The target is a NUDIX hydrolase from Pseudonocardia.

Target sequence: MTAYEVRDSRVAHEGRRIRVRLDEIVLPDGSTITREIVERENSVAVVALDDRRQIVLVHHYRQPVGGLLWELPAGLCDEEGEPPEQTARRELAEETGVRAEAWSTLVDLHLSPGVSTEAARVYLAEDLTIGPRAGEAHGEEAFLTTRWLPLEEAETWVLDGRITNALAVGGILAAARYVRAGTHPPRPADAPWPQPEKP

Starting nanobody, numbered sequentially along the chain: EVQLVESGGGQVETGGSLRLSCQASGSISSFEELAWFRQRPGKEREFVATIWTDDDSTTYGSSVKGRFTISRDNAKSTVYLQMNSLKPEDTAVYYCYAALRWTISWGQGTQVTVSS

Computed backbone of the complex, before any changes:
Amino acid sequence: MTAYEVRDSRVAHEGRRIRVRLDEIVLPDGSTITREIVERENSVAVVALDDRRQIVLVHHYRQPVGGLLWELPAGLCDEEGEPPEQTARRELAEETGVRAEAWSTLVDLHLSPGVSTEAARVYLAEDLTIGPRAGEAHGEEAFLTTRWLPLEEAETWVLDGRITNALAVGGILAAARYVRAGTHPPRPADAPWPQPEKP
Amino acid sequence: EVQLVESGGGQVETGGSLRLSCQASGSISSFEELAWFRQRPGKEREFVATIWTDDDSTTYGSSVKGRFTISRDNAKSTVYLQMNSLKPEDTAVYYCYAALRWTISWGQGTQVTVSS
Repeated sequence: MTAYEVRDSRVAHEGRRIRVRLDEIVLPDGSTITREIVERENSVAVVALDDRRQIVLVHHYRQPVGGLLWELPAGLCDEEGEPPEQTARRELAEETGVRAEAWSTLVDLHLSPGVSTEAARVYLAEDLTIGPRAGEAHGEEAFLTTRWLPLEEAETWVLDGRITNALAVGGILAAARYVRAGTHPPRPADAPWPQPEKP
Repeated sequence: EVQLVESGGGQVETGGSLRLSCQASGSISSFEELAWFRQRPGKEREFVATIWTDDDSTTYGSSVKGRFTISRDNAKSTVYLQMNSLKPEDTAVYYCYAALRWTISWGQGTQVTVSS
């Protein structure tokens, strides 16, 4: 058995960046329950690692948190027809001015699968070139700042609670493991990223 | 609530120097990040320089790196921006910025005009 039967599905809220639907699902005993589901675009993030084992973080205001978080360069997969790797390249350049020639898939995440459809892919980007930020920054992005940090120090910040963004936690720890172990290359940048069909 | 007041702006010729000061009404050592932003004519506000208070490491915008230096004096509750080798494209209103996890403070800005 793959997925439970959806007996009914309706939209409870339609927003600019999220959609809330109510699914009535049939359990294996024939009974039904209702689940509130937040639909939103998947996201991508980048560990941009230089040849001195430093990474770039962004210090970014997040309204739902009401404060500043340390994050990886990141963005939503919200451009029609744009592959996730291309989104990651664009967001890295727009937020930090960093461009990279070597890309691989570092870790895939489901961020809050009890309520949200959002999945995230964290890329590893290497062979970096640093230039001006691409494009024009708007909204909160105009005010974000960047910091280069040794990967080992960033790992310490994860472990002592200074970094709490899930993509950053997962990406930094995965990158630290990759650098220390050296046993398996990360997956290709175009590794399959299976998503369930939309009901 | 910490208030930030910029000073030291003015008119200067290309190639000249200015030093901006940002006086805080309270301690600046409690913030994580102290920074300068600017808004050039007809443009959005943009990042110029940051100093991180835990280790005094700094980050600069690409257009100012090598020419501008951010610094601070905790005893005077003051953040500085030393601007050297000024160019006409540096003409802008410069804003002081201090940030902590739950608190962001901005100054009202000081005008810098670089004449050709």

All structures and binding outcomes here are predictions drawn from modeled complexes, not measurements.

The first mutant carries L100D, in CDR3, and the prediction suggests better binding than the starting nanobody. The binder's Leu100 only grazes the target's Leu68, and the aspartate does the same, so the contacts don't explain the gain. This mutant becomes the parent, the design on which further substitutions are made.

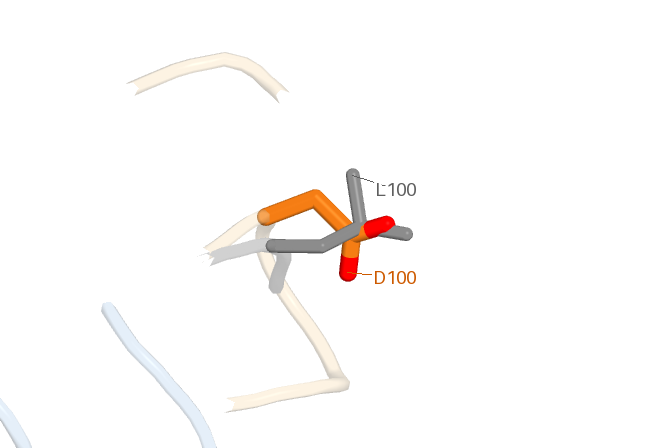
L100D, with the old side chain in gray and the new one in orange; target residues are blue in these close-ups, but none is near enough to draw here. The close-ups each come from a single predicted structure, whose polar contacts are dashed; the text goes by what most predictions agree on, which may be fewer bonds.

When introduced next door in CDR3, A99M is predicted to impair binding severely. The binder's Ala99 makes only glancing contact with the target's Leu68, and with methionine the model finds no convincing way to seat the nanobody. There may be too little room for a long side chain here. The parent stays.

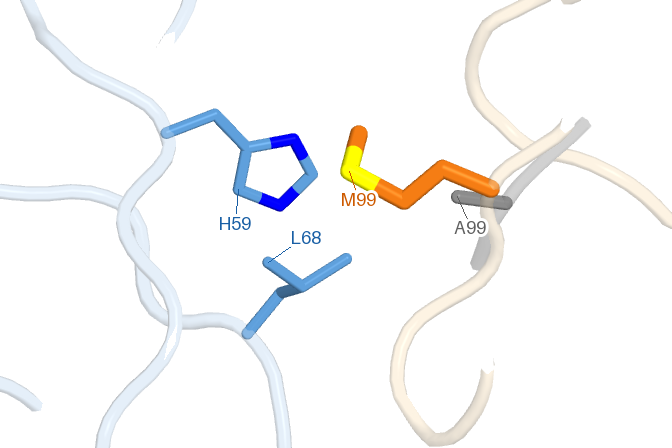
A99M, shown with the target's His59 and Leu68.

Our model suggests that D55G/I104K greatly hinders recognition of the target. In the parent, Asp55 in CDR2 forms a salt bridge with the target's Arg147, while Ile104 in CDR3 packs against the target's Leu68. The mutant, which has no reliable pose, removes one charge and puts another at a hydrophobic contact. Either could be costly, and both are dropped.

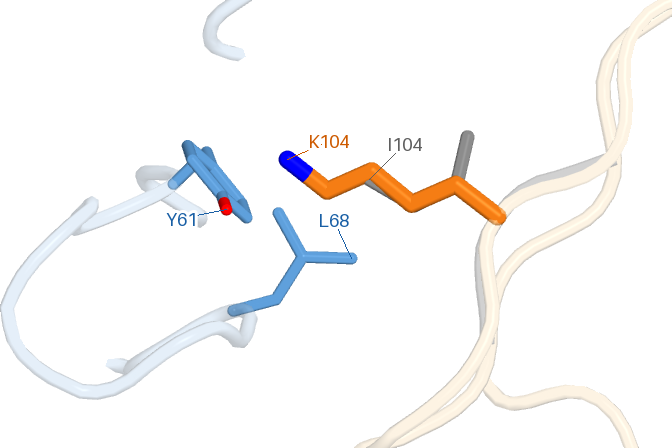
I104K, laid onto the parent's pose, with the target's Tyr61 and Leu68.

Introducing E33Y/W52D into the binder sharply lowers its predicted affinity. The parent's Glu33, in CDR1, hydrogen-bonds to the target's His59 and Thr145, and its Trp52, in CDR2, rests against the target's His59, Trp70 and Arg147. The mutant swaps a carboxylate for a ring at one site and a ring for a carboxylate at the other. No trustworthy complex emerges, and the blame can't be divided.

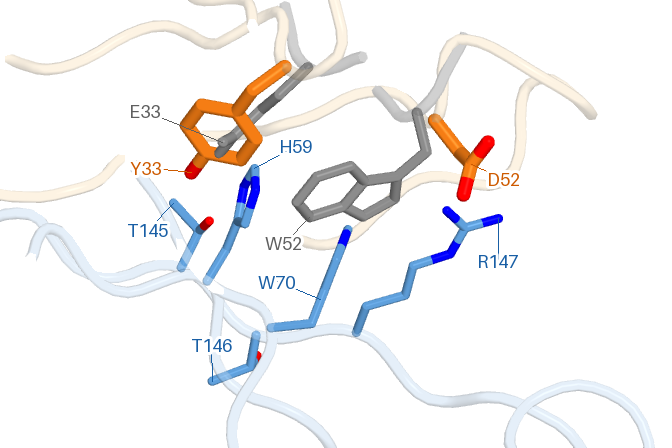
E33Y/W52D, laid onto the parent's pose, with the target's His59, Trp70 and Thr145 to Arg147.

Set W52E against the parent, and the predicted advantage goes to the parent by a wide margin. This time position 52 changes alone, and that is enough to leave the binding mode uncertain. A glutamate might seem a natural partner for the target's Arg147, but it probably can't replace the broad face that tryptophan lays against that arginine and the target's His59 and Trp70.

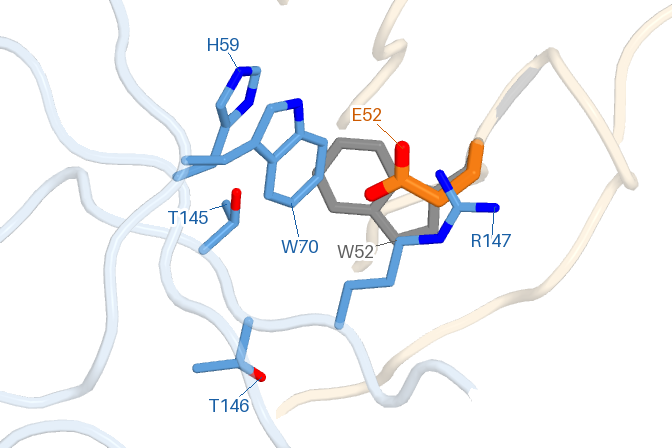
W52E, laid onto the parent's pose, with the target's His59, Trp70 and Thr145 to Arg147.

One would expect the D54E mutant to bind far more weakly than the parent. The binder's Asp54, in CDR2, makes a salt bridge with the target's Arg147 while sitting near the target's Glu153, a like charge. Glutamate keeps the charge, yet the model can't place the mutant with confidence. One extra methylene may spoil the bridge's geometry or bring the two acids too close.

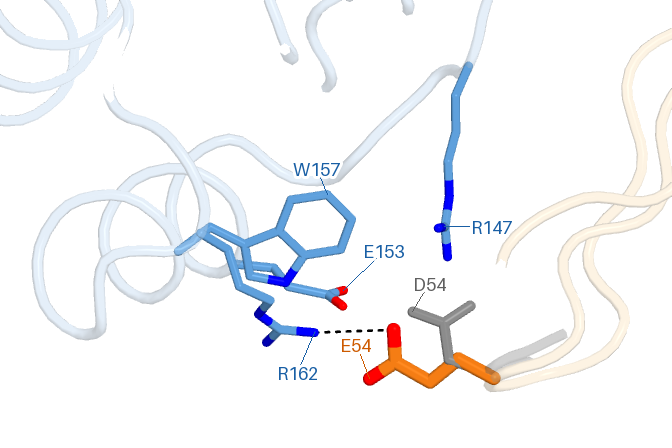
D54E, shown with the target's Arg147, Glu153, Trp157 and Arg162.

Evaluating E33H/D54Y suggests much poorer binding. Two of the binder's acids become rings: Glu33, which hydrogen-bonds to the target's His59 and Thr145, and Asp54, which pairs with the target's Arg147. Neither ring is likely to reproduce a carboxylate's interactions, though without a dependable pose or the single mutants we can't say which matters more. The parent is kept.

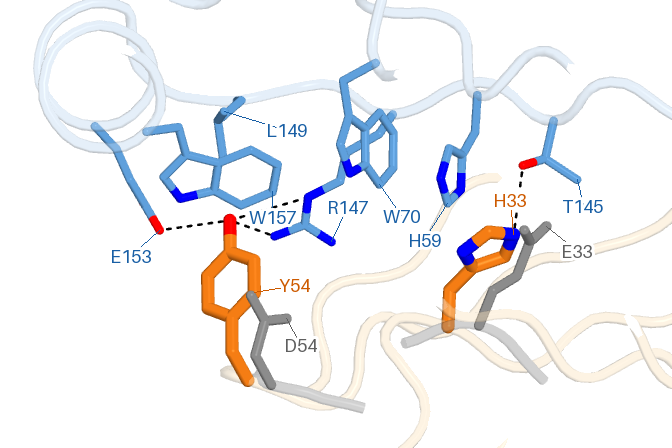
E33H/D54Y, with nearby target residues including His59, Thr145, Arg147 and Glu153.

Placed in CDR2, D54L/S57A is predicted to impair binding badly. Leu54 has no salt bridge to the target's Arg147 and merely brushes the target's Arg162. The binder's Ala57, like the serine before it, hardly touches Arg147. The lost bridge is the likelier cause, although the substitutions aren't separated. Together with the glutamate and tyrosine mutants, this hints that position 54 needs both a negative charge and a short reach.

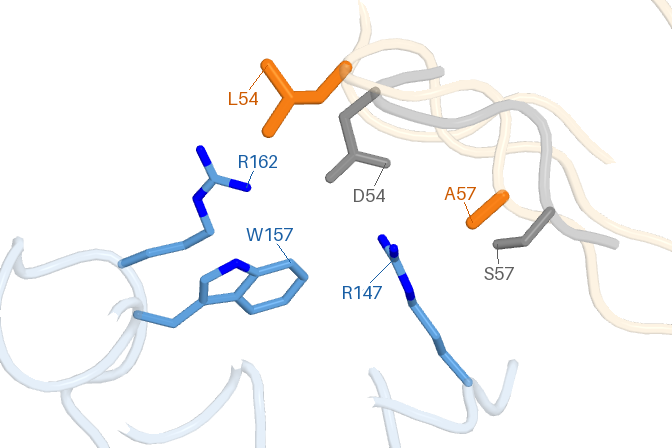
D54L/S57A, shown with the target's Arg147, Trp157 and Arg162.

Our model suggests that D55N has little effect on recognition of the target. The salt bridge from the binder's Asp55 to the target's Arg147 becomes a hydrogen bond from asparagine, which has nearly the same shape. A neutral polar partner seems sufficient here, perhaps because the binder's Asp54 still supplies a countercharge. With no clear gain, the parent keeps Asp55.

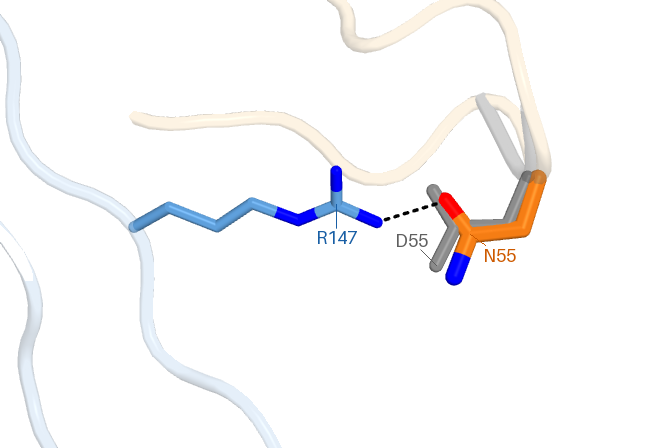
D55N, shown with the target's Arg147.

Introducing W52F/R101K raises the binder's predicted affinity. Phe52 still packs against the target's Trp70 and Arg147, though it no longer reaches His59. In CDR3, Lys101 keeps the backbone-to-backbone hydrogen bond with the target's Leu68 but loses the arginine's hydrogen bonds to the backbone of the target's Gly161 and Arg162. Meanwhile, the binder's Glu32 gains a hydrogen bond to the target's Trp70.

A smaller ring may keep the useful aromatic packing while letting CDR1 settle closer, but neither substitution can be credited alone. Both pass into the new parent.

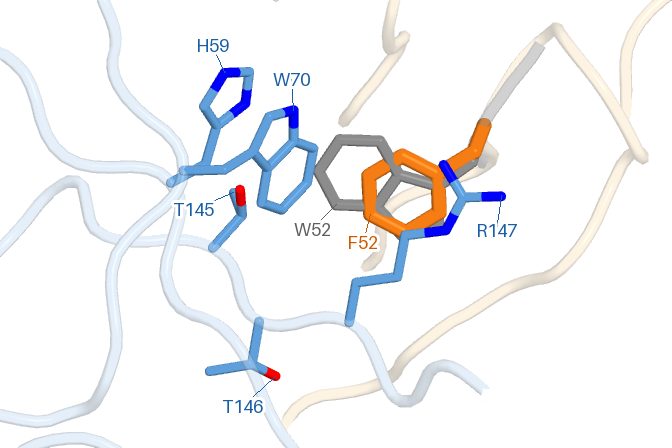
W52F, shown with the target's His59, Trp70 and Thr145 to Arg147.

Between E33D/D100S and that parent, the predicted advantage lies with the mutant. The binder's Asp33 holds both hydrogen bonds, to the target's His59 and Thr145, and still packs against His59, though no longer against Thr145. Ser100 remains only loosely in touch with the target's Leu68.

Elsewhere on the binder, Glu32 now packs against the target's His59 and Thr50 against its Thr145, while Ser62 trades contact with the target's Pro132 for a hydrogen bond to the backbone of Gly131. The shorter acid may allow a snugger fit, though the serine could contribute too. This double mutant becomes the parent.

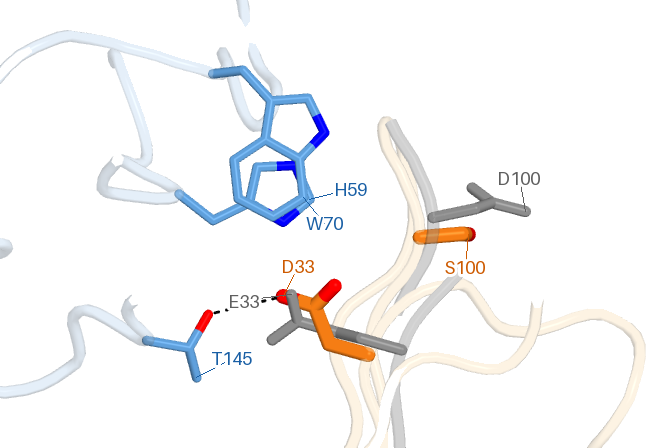
E33D/D100S, shown with the target's His59, Trp70 and Thr145.

One would expect F52G/S100T to bind much more weakly than the parent. Glycine strips away the ring that lies against the target's Trp70 and Arg147, while threonine adds a methyl group at a position that scarcely meets the target's Leu68. The model settles on no credible pose. The missing ring is the stronger suspect, since both acidic replacements at position 52 also came with large predicted losses.

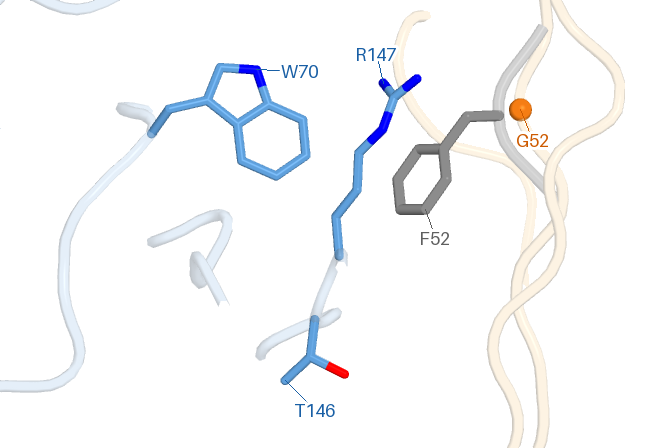
F52G, laid onto the parent's pose, with the target's Trp70, Thr146 and Arg147.

The calculation for Y97F suggests poorer binding. The binder's Tyr97, in CDR3, packs against the target's Thr145, and phenylalanine only skims it. The binder's Glu32 gains a hydrogen bond to the target's His59 but stops packing against Trp70, and the binder's Ser62 loses its hold on the target's Gly131. The tyrosine hydroxyl may help set how the whole nanobody sits, and the parent retains it.

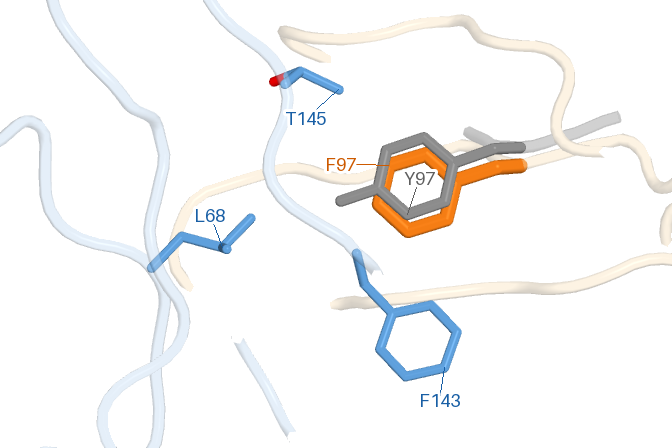
Y97F, shown with the target's Leu68, Phe143 and Thr145.

When introduced into the parent, E32D/K101A is predicted to weaken binding drastically, leaving no well-defined complex. The binder's Glu32, in CDR1, packs against the target's His59 and Trp70 and hydrogen-bonds to the latter, so aspartate may simply fall short. The binder's Lys101 bonds to the target's Leu68 through its backbone, which alanine could also do in principle. That points toward position 32, though the lysine side chain may matter in ways the contacts don't reveal.

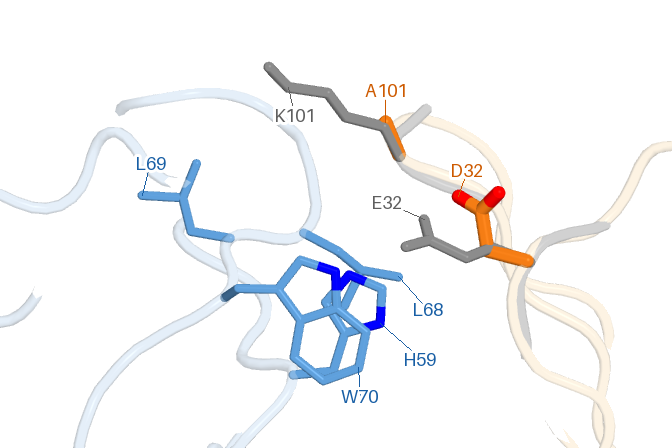
E32D/K101A, laid onto the parent's pose, with the target's His59 and Leu68 to Trp70.

Our model suggests that E32Y/T59I strongly hinders recognition, and the mutant's placement is unresolved. Tyrosine puts a bulky ring where the binder's Glu32 fits against the target's His59 and Trp70. In CDR2, the binder's Thr59 packs against the target's Thr146 and hydrogen-bonds to its backbone, and isoleucine has no hydroxyl to offer. Either change could break a polar anchor, and neither is kept.

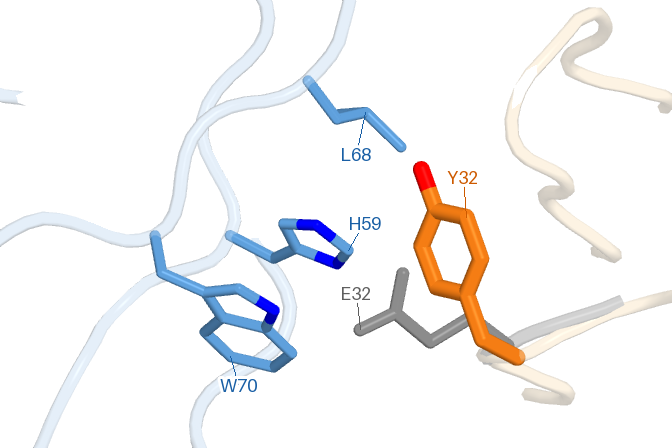
E32Y, laid onto the parent's pose, with the target's His59, Leu68 and Trp70.

Introducing T59Y/W102S lowers the predicted affinity steeply. The binder's Tyr59 gives up the target's Thr146, instead packing against Arg147 and Trp148 and hydrogen-bonding to the Trp148 backbone. In CDR3, Trp102 covers the target's Val65, Gly66 and Gly67, whereas serine just grazes Gly66.

The binder's Glu32 also leaves the target's Trp70 and hydrogen-bonds to His59, its Phe52 picks up the target's Thr146, and its Ser62 loses the bond to the target's Gly131. The new contacts apparently don't repay the lost ones, though the two substitutions can't be judged separately.

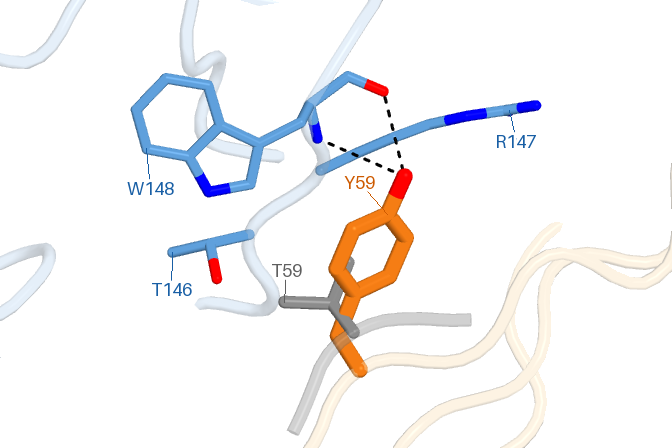
T59Y, shown with the target's Thr146, Arg147 and Trp148.

The best design overall is therefore the parent that emerged from E33D/D100S. It differs from the start by E33D/W52F/L100S/R101K, is predicted to bind far better, and has a confidently modeled interface.

Final sequence: EVQLVESGGGQVETGGSLRLSCQASGSISSFEDLAWFRQRPGKEREFVATIFTDDDSTTYGSSVKGRFTISRDNAKSTVYLQMNSLKPEDTAVYYCYAASKWTISWGQGTQVTVSS

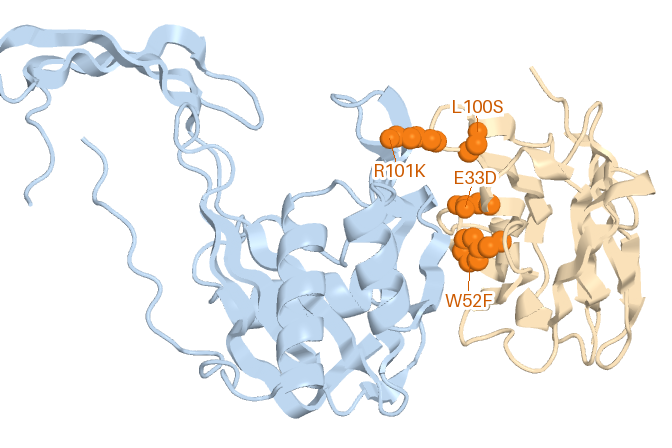
The final complex, with the target in pale blue, the binder in pale orange and the side chains that differ from the start as orange spheres.

The predictions favor a binder that meets the target's strands with closely fitted polar groups and a few aromatic rings. Around the target's His59, Trp70 and Thr145, they prefer glutamate at binder position 32, aspartate at 33 and tyrosine at 97. The target's Arg147 is best served by a ring at binder position 52, phenylalanine in the best design, along with aspartate at 54 and either aspartate or asparagine at 55. The binder's Thr59 adds a hydrogen bond to the target's Thr146 backbone.

In CDR3, the favored design bonds the backbone of position 101 to the target's Leu68, packs Ile104 against that leucine, and lays Trp102 over the target's Val65 to Gly67. Alanine suits binder position 99, and small polar residues do well at 100. The framework's Phe37, Arg45, Phe47 and Trp106 cover the target's Phe143 and Thr145 between them, though none was varied.

The modeled outcomes argue against removing the ring at 52, lengthening or neutralizing Asp54, putting a long side chain at 99, or dropping the hydroxyl of Tyr97. Rings at 32 or 33 and replacements for Thr59, Trp102 or Ile104 also look risky, but that evidence comes only from double mutants.